The target is a DUF4430 domain-containing protein from the bacterium Nibribacter, and its binding site sets a mixed chemical problem. Nonpolar valine, leucine and alanine side chains lie along its strands, but a positively charged arginine and a negatively charged glutamate sit among them. Beside the strands are a glycine-rich stretch, which offers little side chain to grip, and the chain's own N-terminal segment. A binder therefore has to bury greasy surface, pair its charges and fit against nearly bare backbone, all at once. The binder here is a 92-residue minibinder. Every structure and every outcome below was computed by a predictive model; none was measured in a laboratory.

Target sequence: MAQASQPEKELTVTLNGKPINFEEKYSIDQLRGKLDFTIKDANLVKVTIYLIRGALPFNIYTINGPDDYKDFQFAEWLKGNKGKAKEGKGFQHAKRGDRVLFEYVWDGGASAVNLHLK
Starting binder sequence: SVRISFSFRINGRPVGREELVVRLGNIERAYDQLLAFRAWFEFVIEKSAEEGRISREEARRYKEELDREYNEIMRRLSRAERRLRREAERRR

Predicted starting complex, target first:
């Protein structure tokens, strides 16, 4: 029996317990605090965060479990300051007009959602 | 617009299929979706090995195949983007 693609599931990203609205733009100062990730009625496997300018990612952070984001300083990571970077170095700070891509995998599929910076 | 399909097989069975209709207005989304599908197919390969449905050696070969398929699809998307941009320039 062929396995069909699963319907897209929505990722909820909270900042200090409050959901991020992906239809809004955020300044870096608005993004201070602790991120958490959930998917309704599914098991979240991995989140990979890309900082993108134009068509190319210039910074990547991978979260395989709670230990990878427990002390993660998202706003500082956006500023080019230290977080738990998996890809090493070569940071540029985020600028107005950049986007943050949250790529996520759950036990039935994968998708992505963008947070646009102002 | 340009149509691009991305699918993958394990043990001869499809594990997913996606079709993208690419326009200049959704280029970013198209690249993002291809990235997500690669991440999904990679997870399915790893889970299949973990559960014993394929061997670790088979998983390695499937990951190499996935890499080749992904790179081919990315080349198709890149060519589609260039074609669409040339068409837009000609209309000026």
């Amino acid at each position: 029996m062929a396995q069909a693609s699963q319907p897209e599931k929505e990722l909820t990203v909270t900042l200090n317990g409050k959901p991020i609205n992906f239809e809004e733009k955020y300044s870096i100062d608005q993004l201070r605090g602790k991120l958490d990730f959930t998917i309704k009625d599914a098991n979240l496997v991995k989140v990979t965060i890309y900082l993108i300018r134009g068509a190319l990612p210039f910074n990547i952070y991978t979260i395989n479990g709670p230990d990878d984001y427990k002390d993660f300083q998202f706003a500082e990571w956006l500023k080019g300051n230290k977080g738990k970077a998996k890809e090493g170095k070569g940071f540029q700070h985020a600028k107005r007009g950049d986007r943050v891509l949250f790529e996520y995998v759950w036990d039935g599929g994968a998708s992505a959602v963008n947070l646009h910076l102002k | 617009s340009v149509r691009i399909s991305f699918s993958f097989r394990i043990n001869g069975r499809p594990v997913g299929r996606e079709e993208l209709v690419v326009r200049l207005g959704n280029i970013e989304r198209a690249y993002d979706q291809l990235l997500a599908f690669r991440a999904w197919f990679e997870f399915v390969i790893e889970k299949s090995a973990e559960e014993g449905r394929i061997s670790r050696e088979e998983a390695r070969r499937y990951k190499e195949e996935l890499d080749r398929e992904y790179n081919e699809i990315m080349r198709r998307l890149s060519r589609a983007e260039r074609r669409l941009r040339r068409e837009a320039e000609r209309r000026r």

In the starting model, the binder's first helix did most of the work. Binder Glu28 and Asp32 both formed salt bridges with target Arg99, and binder Arg29 formed one with target Glu8. Leu35 lay against target Tyr50 and Glu103, Trp40 covered Asp107, Gly108 and Gly109, and Phe43 sat on Val45 and Val105. The best design so far is called the incumbent, and each trial changed the incumbent of that moment. A mutation was carried forward only if its variant was predicted to be better.

## Trial 1: F43H

Against the incumbent, here the starting design, the F43H variant won on predicted affinity and became the new incumbent. Position 43 lies on the binder's first helix. Phenylalanine had rested against target Val45 and Val105, and histidine kept both contacts. Histidine is also aromatic, but smaller and more polar, so the ring may be what preserved the contacts. They do not show why the prediction improved.

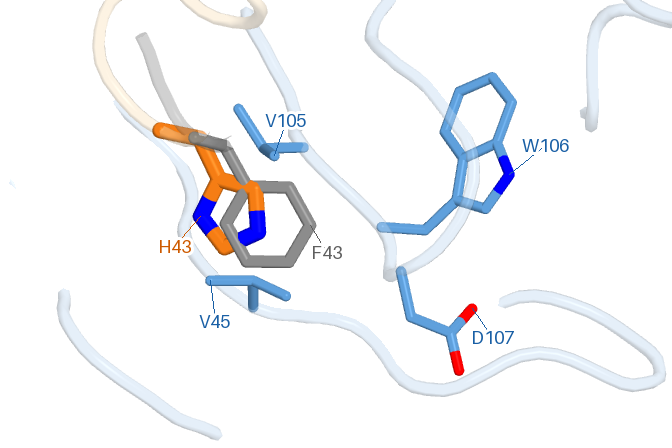
Close-up of F43H near target Val45, Val105, Trp106 and Asp107, with the old side chain in gray, the new one in orange and the target's residues in blue. Only one of the repeated predictions is pictured each time, with dashes for its possible hydrogen bonds; the text goes by what most predictions agree on, which may be fewer bonds.

## Trial 2: E28Y/D32Y/L35Q

Log: mut=E28Y/D32Y/L35Q vs ref=the incumbent -> far worse, as predicted. The incumbent stayed. All three positions are on the first helix. Glu28 and Asp32 had been salt-bridged to target Arg99, Asp32 had also touched Leu101 and hydrogen-bonded to Asn114, and Leu35 had lain against Tyr50. The model could not place the variant confidently, so its new contacts cannot be read. Two tyrosines in place of two acids would leave Arg99 without its charged partners, a likely contributor, though the trial does not separate the three mutations.

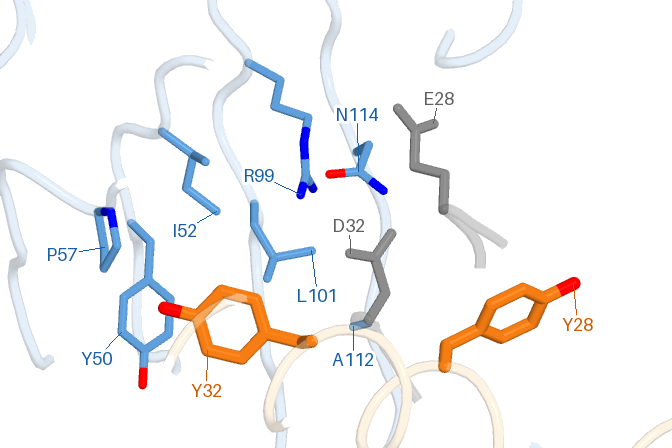
Close-up of E28Y and D32Y near target Tyr50, Ile52, Pro57, Arg99, Leu101, Ala112 and Asn114.

## Trial 3: H43T

Tried H43T; binding to the target dropped sharply, per model, and the incumbent kept histidine. This trial returned to position 43, where His43 touched target Val45 and Val105. With threonine there, the complex had no trustworthy placement. Threonine is small and has no ring, so it probably could not cover the two valines as phenylalanine and histidine had.

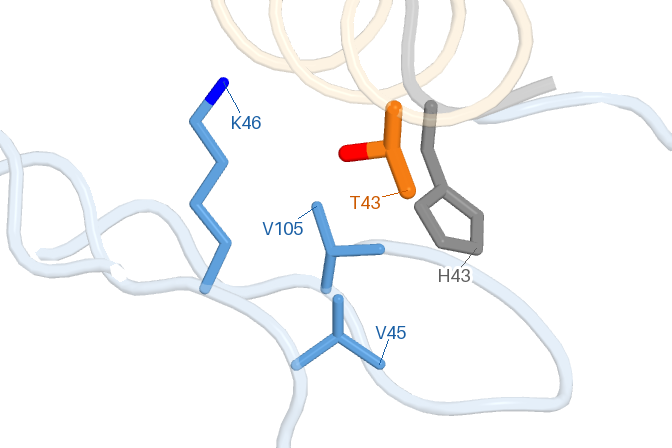
Close-up of H43T near target Val45, Lys46 and Val105.

## Trial 4: R38D

Against the incumbent, the R38D variant lost heavily on predicted affinity and was not carried forward. In the incumbent, Arg38 on the first helix hydrogen-bonded to target Tyr50. Aspartate is shorter and carries the opposite charge, and the model found no reliable position for the variant. The swap probably cost the bond to Tyr50, but only this one replacement was tried, so size and charge cannot be told apart.

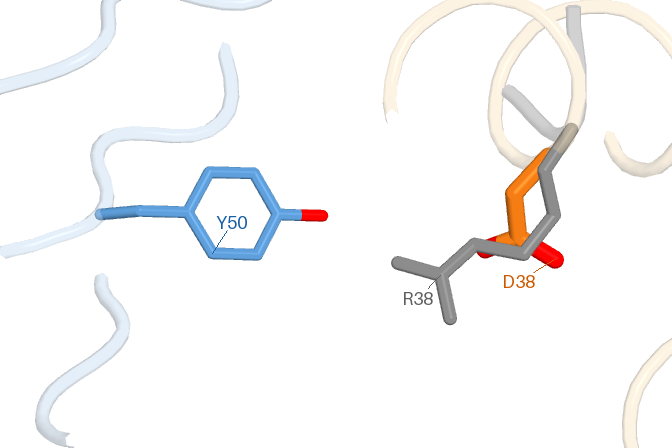
Close-up of R38D near target Tyr50.

## Trial 5: E18S

Log: mut=E18S vs ref=the incumbent -> worse, as predicted. The incumbent kept its glutamate. Position 18 is on the binder's second strand, facing the target's N-terminal segment. Glu18 had only grazed target Ala4 and Ser5, and Ser18 held no lasting contact with the target at all. Serine is much shorter, so lost reach is a reasonable inference.

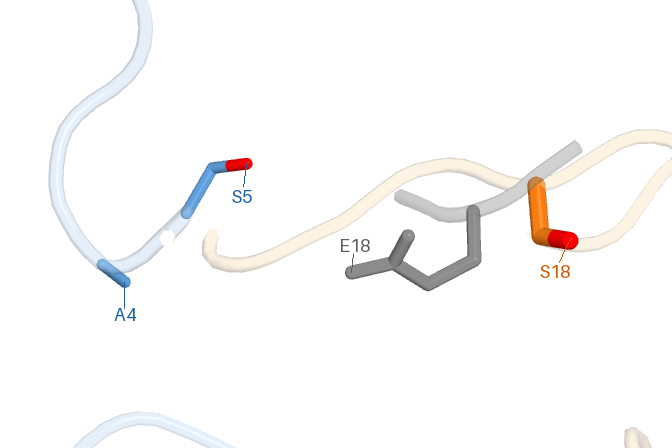
Close-up of E18S near target Ala4 and Ser5.

## Trial 6: W40Y

Tried W40Y; binding to the target rose, per model, and the variant became the new incumbent, now carrying F43H and W40Y. Trp40, on the first helix, had covered target Asp107, Gly108 and Gly109. Tyr40 stayed against the two glycines but gave up Asp107. Tyrosine is the smaller aromatic and has a polar hydroxyl, which may suit this spot better, although the contact list by itself shows a loss rather than a gain.

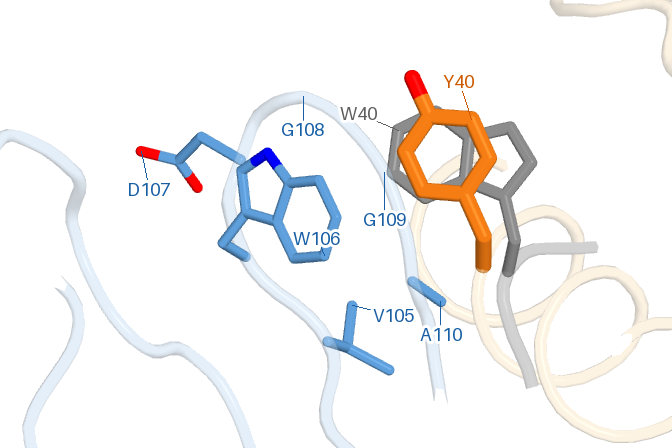
Close-up of W40Y near target Val105, Trp106, Asp107, Gly108, Gly109 and Ala110.

## Trial 7: L20V/D32E/Q33Y

Against the incumbent, the L20V/D32E/Q33Y variant lost badly on predicted affinity, and none of its mutations was kept. On the first helix, Glu32 reproduced everything Asp32 had done: the salt bridge with target Arg99, the contact with Leu101 and the hydrogen bond to Asn114. Tyr33 brushed Glu8 and Ser111, as Gln33 had, and added a light touch on Ala110. On the second strand, Val20 lightly met Gln3, where Leu20 had held nothing lasting. These contacts do not explain so large a drop, and the trial cannot say which mutation caused it.

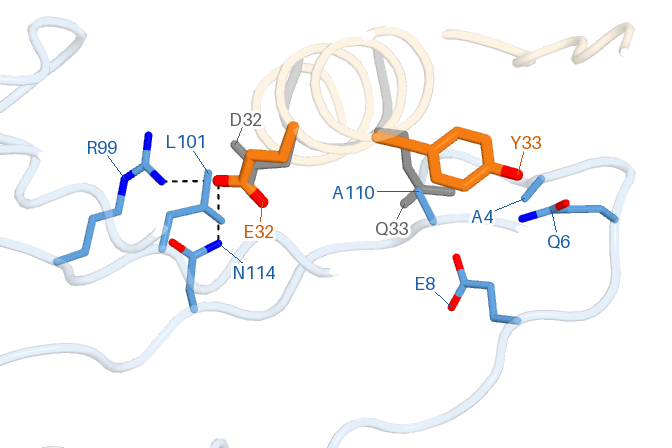
Close-up of D32E and Q33Y near target Ala4, Gln6, Glu8, Arg99, Leu101, Ala110 and Asn114.

## Trial 8: I73A

Log: mut=I73A vs ref=the incumbent -> about equivalent, as predicted. With no gain, the incumbent stayed. Position 73 is on the binder's second helix, and neither isoleucine nor alanine kept any contact with the target. Trimming a side chain that does not reach the interface would be expected to matter little, which fits the result.

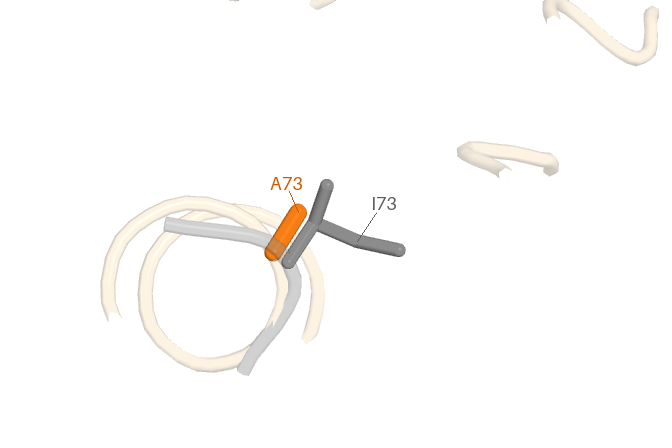
Close-up of I73A, with no target residue close enough to be drawn.

## Trial 9: S78Q

Tried S78Q; binding to the target dropped sharply, per model, and serine was retained. Position 78 is also on the second helix, and it too was out of contact with the target before and after the change. Elsewhere, binder Tyr31 picked up a contact with target Ala55. Nothing in the contacts accounts for a fall this large.

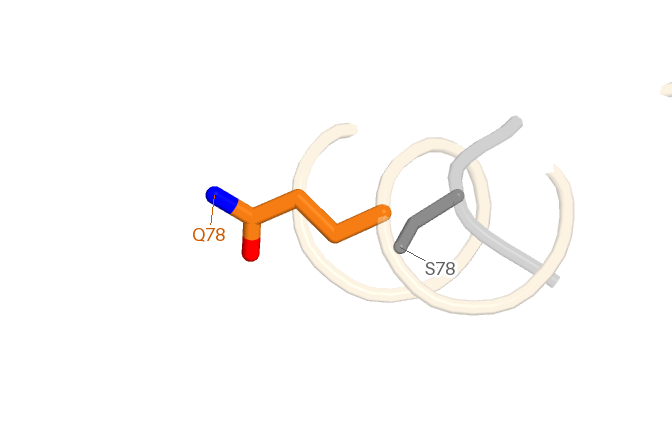
Close-up of S78Q, with no target residue close enough to be drawn.

## Trial 10: E18S/E19Q/L35F

Against the incumbent, the E18S/E19Q/L35F variant lost by a wide margin on predicted affinity, and the incumbent was unchanged. On the second strand, Glu18 had rested on target Ser5 and Glu19 had brushed Gln3; their replacements held neither. On the first helix, Phe35 kept Leu35's contact with Tyr50 and added Leu101 and Glu103, while Tyr40 gained Ala110. More contacts on the helix thus came with a much poorer prediction. E18S alone had already been predicted worse in an earlier incumbent, so it may have contributed, but the share due to L35F remains unknown.

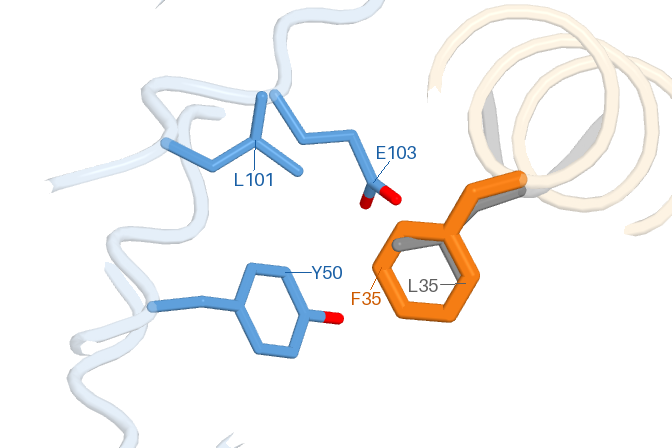
Close-up of L35F near target Tyr50, Leu101 and Glu103.

## Trial 11: R23F/E28D/D32N

Log: mut=R23F/E28D/D32N vs ref=the incumbent -> far worse, as predicted. All three mutations were dropped. Arg23, in a loop, had no lasting contact with the target. Glu28 and Asp32 were the pair salt-bridged to target Arg99, with Asp32 also meeting Leu101 and Asn114. The model lost confidence in where the variant sat. Asparagine has no charge, so D32N would remove one of Arg99's partners, a plausible part of the loss that this trio cannot isolate.

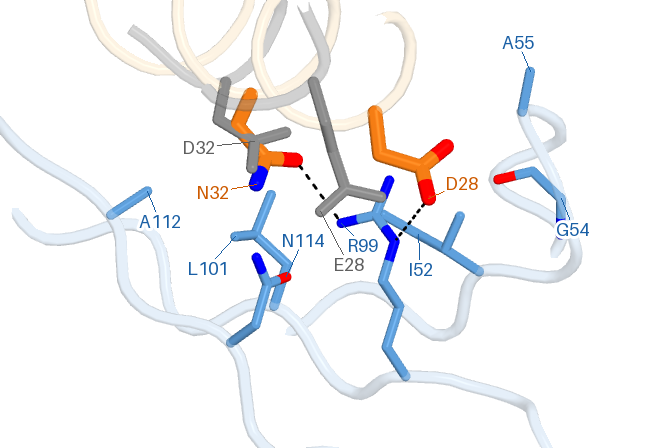
Close-up of E28D and D32N near target Ile52, Gly54, Ala55, Arg99, Leu101, Ala112 and Asn114.

## Trial 12: E18Q/V21I/L35Q

Tried E18Q/V21I/L35Q; binding to the target dropped sharply, per model, so the incumbent stood. Gln35 exchanged leucine's nonpolar contact with target Tyr50 for hydrogen bonds to Tyr50 and Glu103. Gln18 only skimmed Ala4, where Glu18 had rested on Ser5, and position 21 had no lasting contact with either residue. The new hydrogen bonds evidently did not rescue the variant. Losing a nonpolar side chain at 35 may have hurt, but the three mutations were not tested apart.

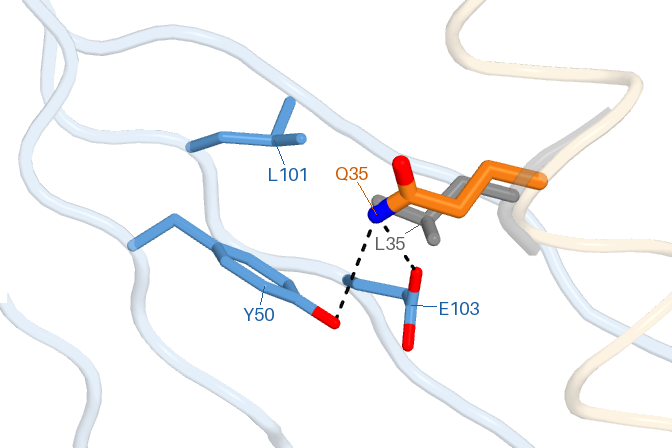
Close-up of L35Q near target Tyr50, Leu101 and Glu103.

## Trial 13: F6A

Against the incumbent, the F6A variant lost on predicted affinity, and phenylalanine stayed. Position 6 is on the binder's first strand and had no lasting contact with the target in either version. Leu35 did gain a contact with target Glu103. Since Phe6 did not serve the interface directly, its bulk may instead support the binder's own fold, though the contacts cannot confirm that.

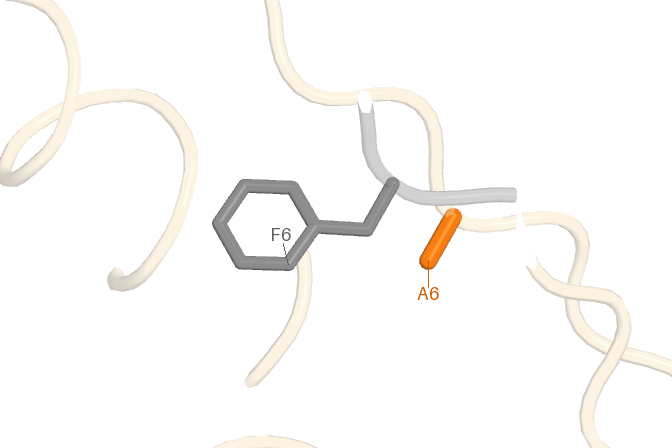
Close-up of F6A, with no target residue close enough to be drawn.

## Trial 14: P14R/E18I/F37W

Log: mut=P14R/E18I/F37W vs ref=the incumbent -> better, as predicted. All three mutations entered the new incumbent, alongside F43H and W40Y. On the first helix, Phe37 had barely met target Ala110; Trp37 lay against Gln6 and Gly109 and hydrogen-bonded to the backbone of Ala110. On the second strand, Ile18 moved from Glu18's neighbor Ser5 to Ala4, a nonpolar match. Arg14, like Pro14, made no lasting contact, and Ala39 lost its contact with Glu103. Tryptophan's larger surface is a likely source of the gain, but no variant isolated it.

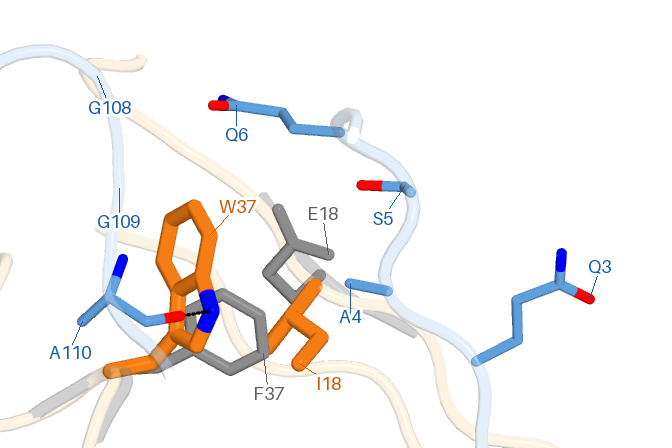
Close-up of E18I and F37W near target Gln3, Ala4, Ser5, Gln6, Gly108, Gly109 and Ala110.

## Trial 15: Y40I

Tried Y40I; binding to the target dropped sharply, per model, and tyrosine was kept. Tyr40 had been resting on target Gly108 and Gly109, and with isoleucine the model offered no dependable placement. Isoleucine is nonpolar but not aromatic. Since tryptophan and tyrosine had both held the two glycines, the missing ring is a reasonable suspect.

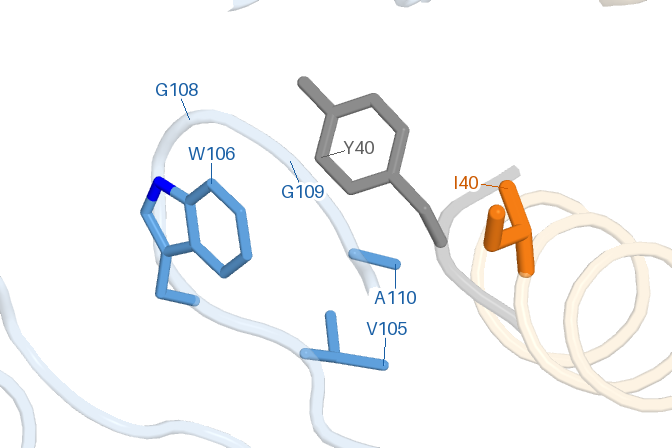
Close-up of Y40I near target Val105, Trp106, Gly108, Gly109 and Ala110.

## Trial 16: R92Q

Against the incumbent, the R92Q variant roughly tied on predicted affinity, so the incumbent was left as it was. Position 92 is the binder's last residue, and neither arginine nor glutamine made lasting contact with the target. Removing a charge there would be expected to matter little to the interface.

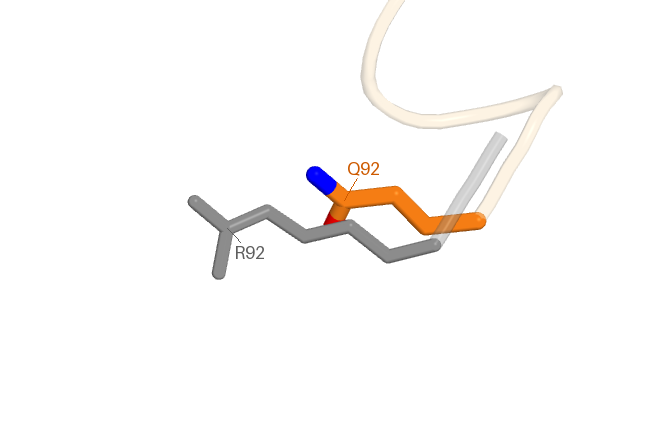
Close-up of R92Q, with no target residue close enough to be drawn.

## The final design

The best design overall was the one from trial 14, carrying P14R, E18I, F37W, W40Y and F43H. It was predicted to be far better than the starting design, with a confidently modelled interface.

Final binder sequence: SVRISFSFRINGRRVGRIELVVRLGNIERAYDQLLAWRAYFEHVIEKSAEEGRISREEARRYKEELDREYNEIMRRLSRAERRLRREAERRR

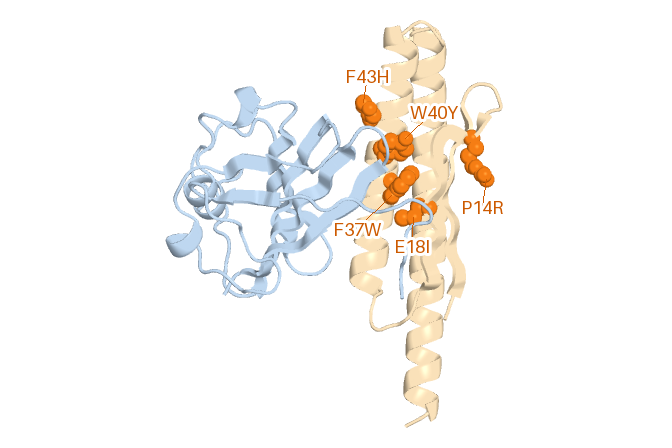
The whole final complex, with the target in pale blue, the binder in pale orange and the side chains that differ from the start as orange spheres.

## What this target wants from a binder

The predictions favor a first helix that carries most of the interface. Near its start, acids at 28 and 32 face target Arg99, and Arg29 pairs with Glu8. Every variant that altered 28 or 32 was predicted far worse, but always with other mutations present, and D32E kept its contacts. Retaining the original acids is therefore the cautious choice, not a proven rule.

In the middle of the helix, Leu35 meets Tyr50. Glutamine and phenylalanine there appeared only in heavily losing combinations, so a medium-sized nonpolar side chain is favored with some doubt. Arg38 is better left alone, and aspartate avoided.

Farther along, aromatic side chains are favored. Position 40 did best with tyrosine against Gly108 and Gly109, and position 43 with histidine against Val45 and Val105; isoleucine at 40 and threonine at 43 were both strongly disfavored. Tryptophan at 37 offers a broad surface for Gln6 and Gly109 and a hydrogen bond to the backbone of Ala110, though its benefit was never separated from that of its companions. The same caution applies to isoleucine at 18, which meets Ala4; serine there was predicted worse on its own.

Away from the interface, lack of contact did not guarantee tolerance. Changes at 73 and 92 were nearly neutral, while F6A and S78Q were predicted to hurt. The predictions also warn against counting contacts: L35F gained some in a variant that fell far behind, and W40Y lost one in a variant that moved ahead.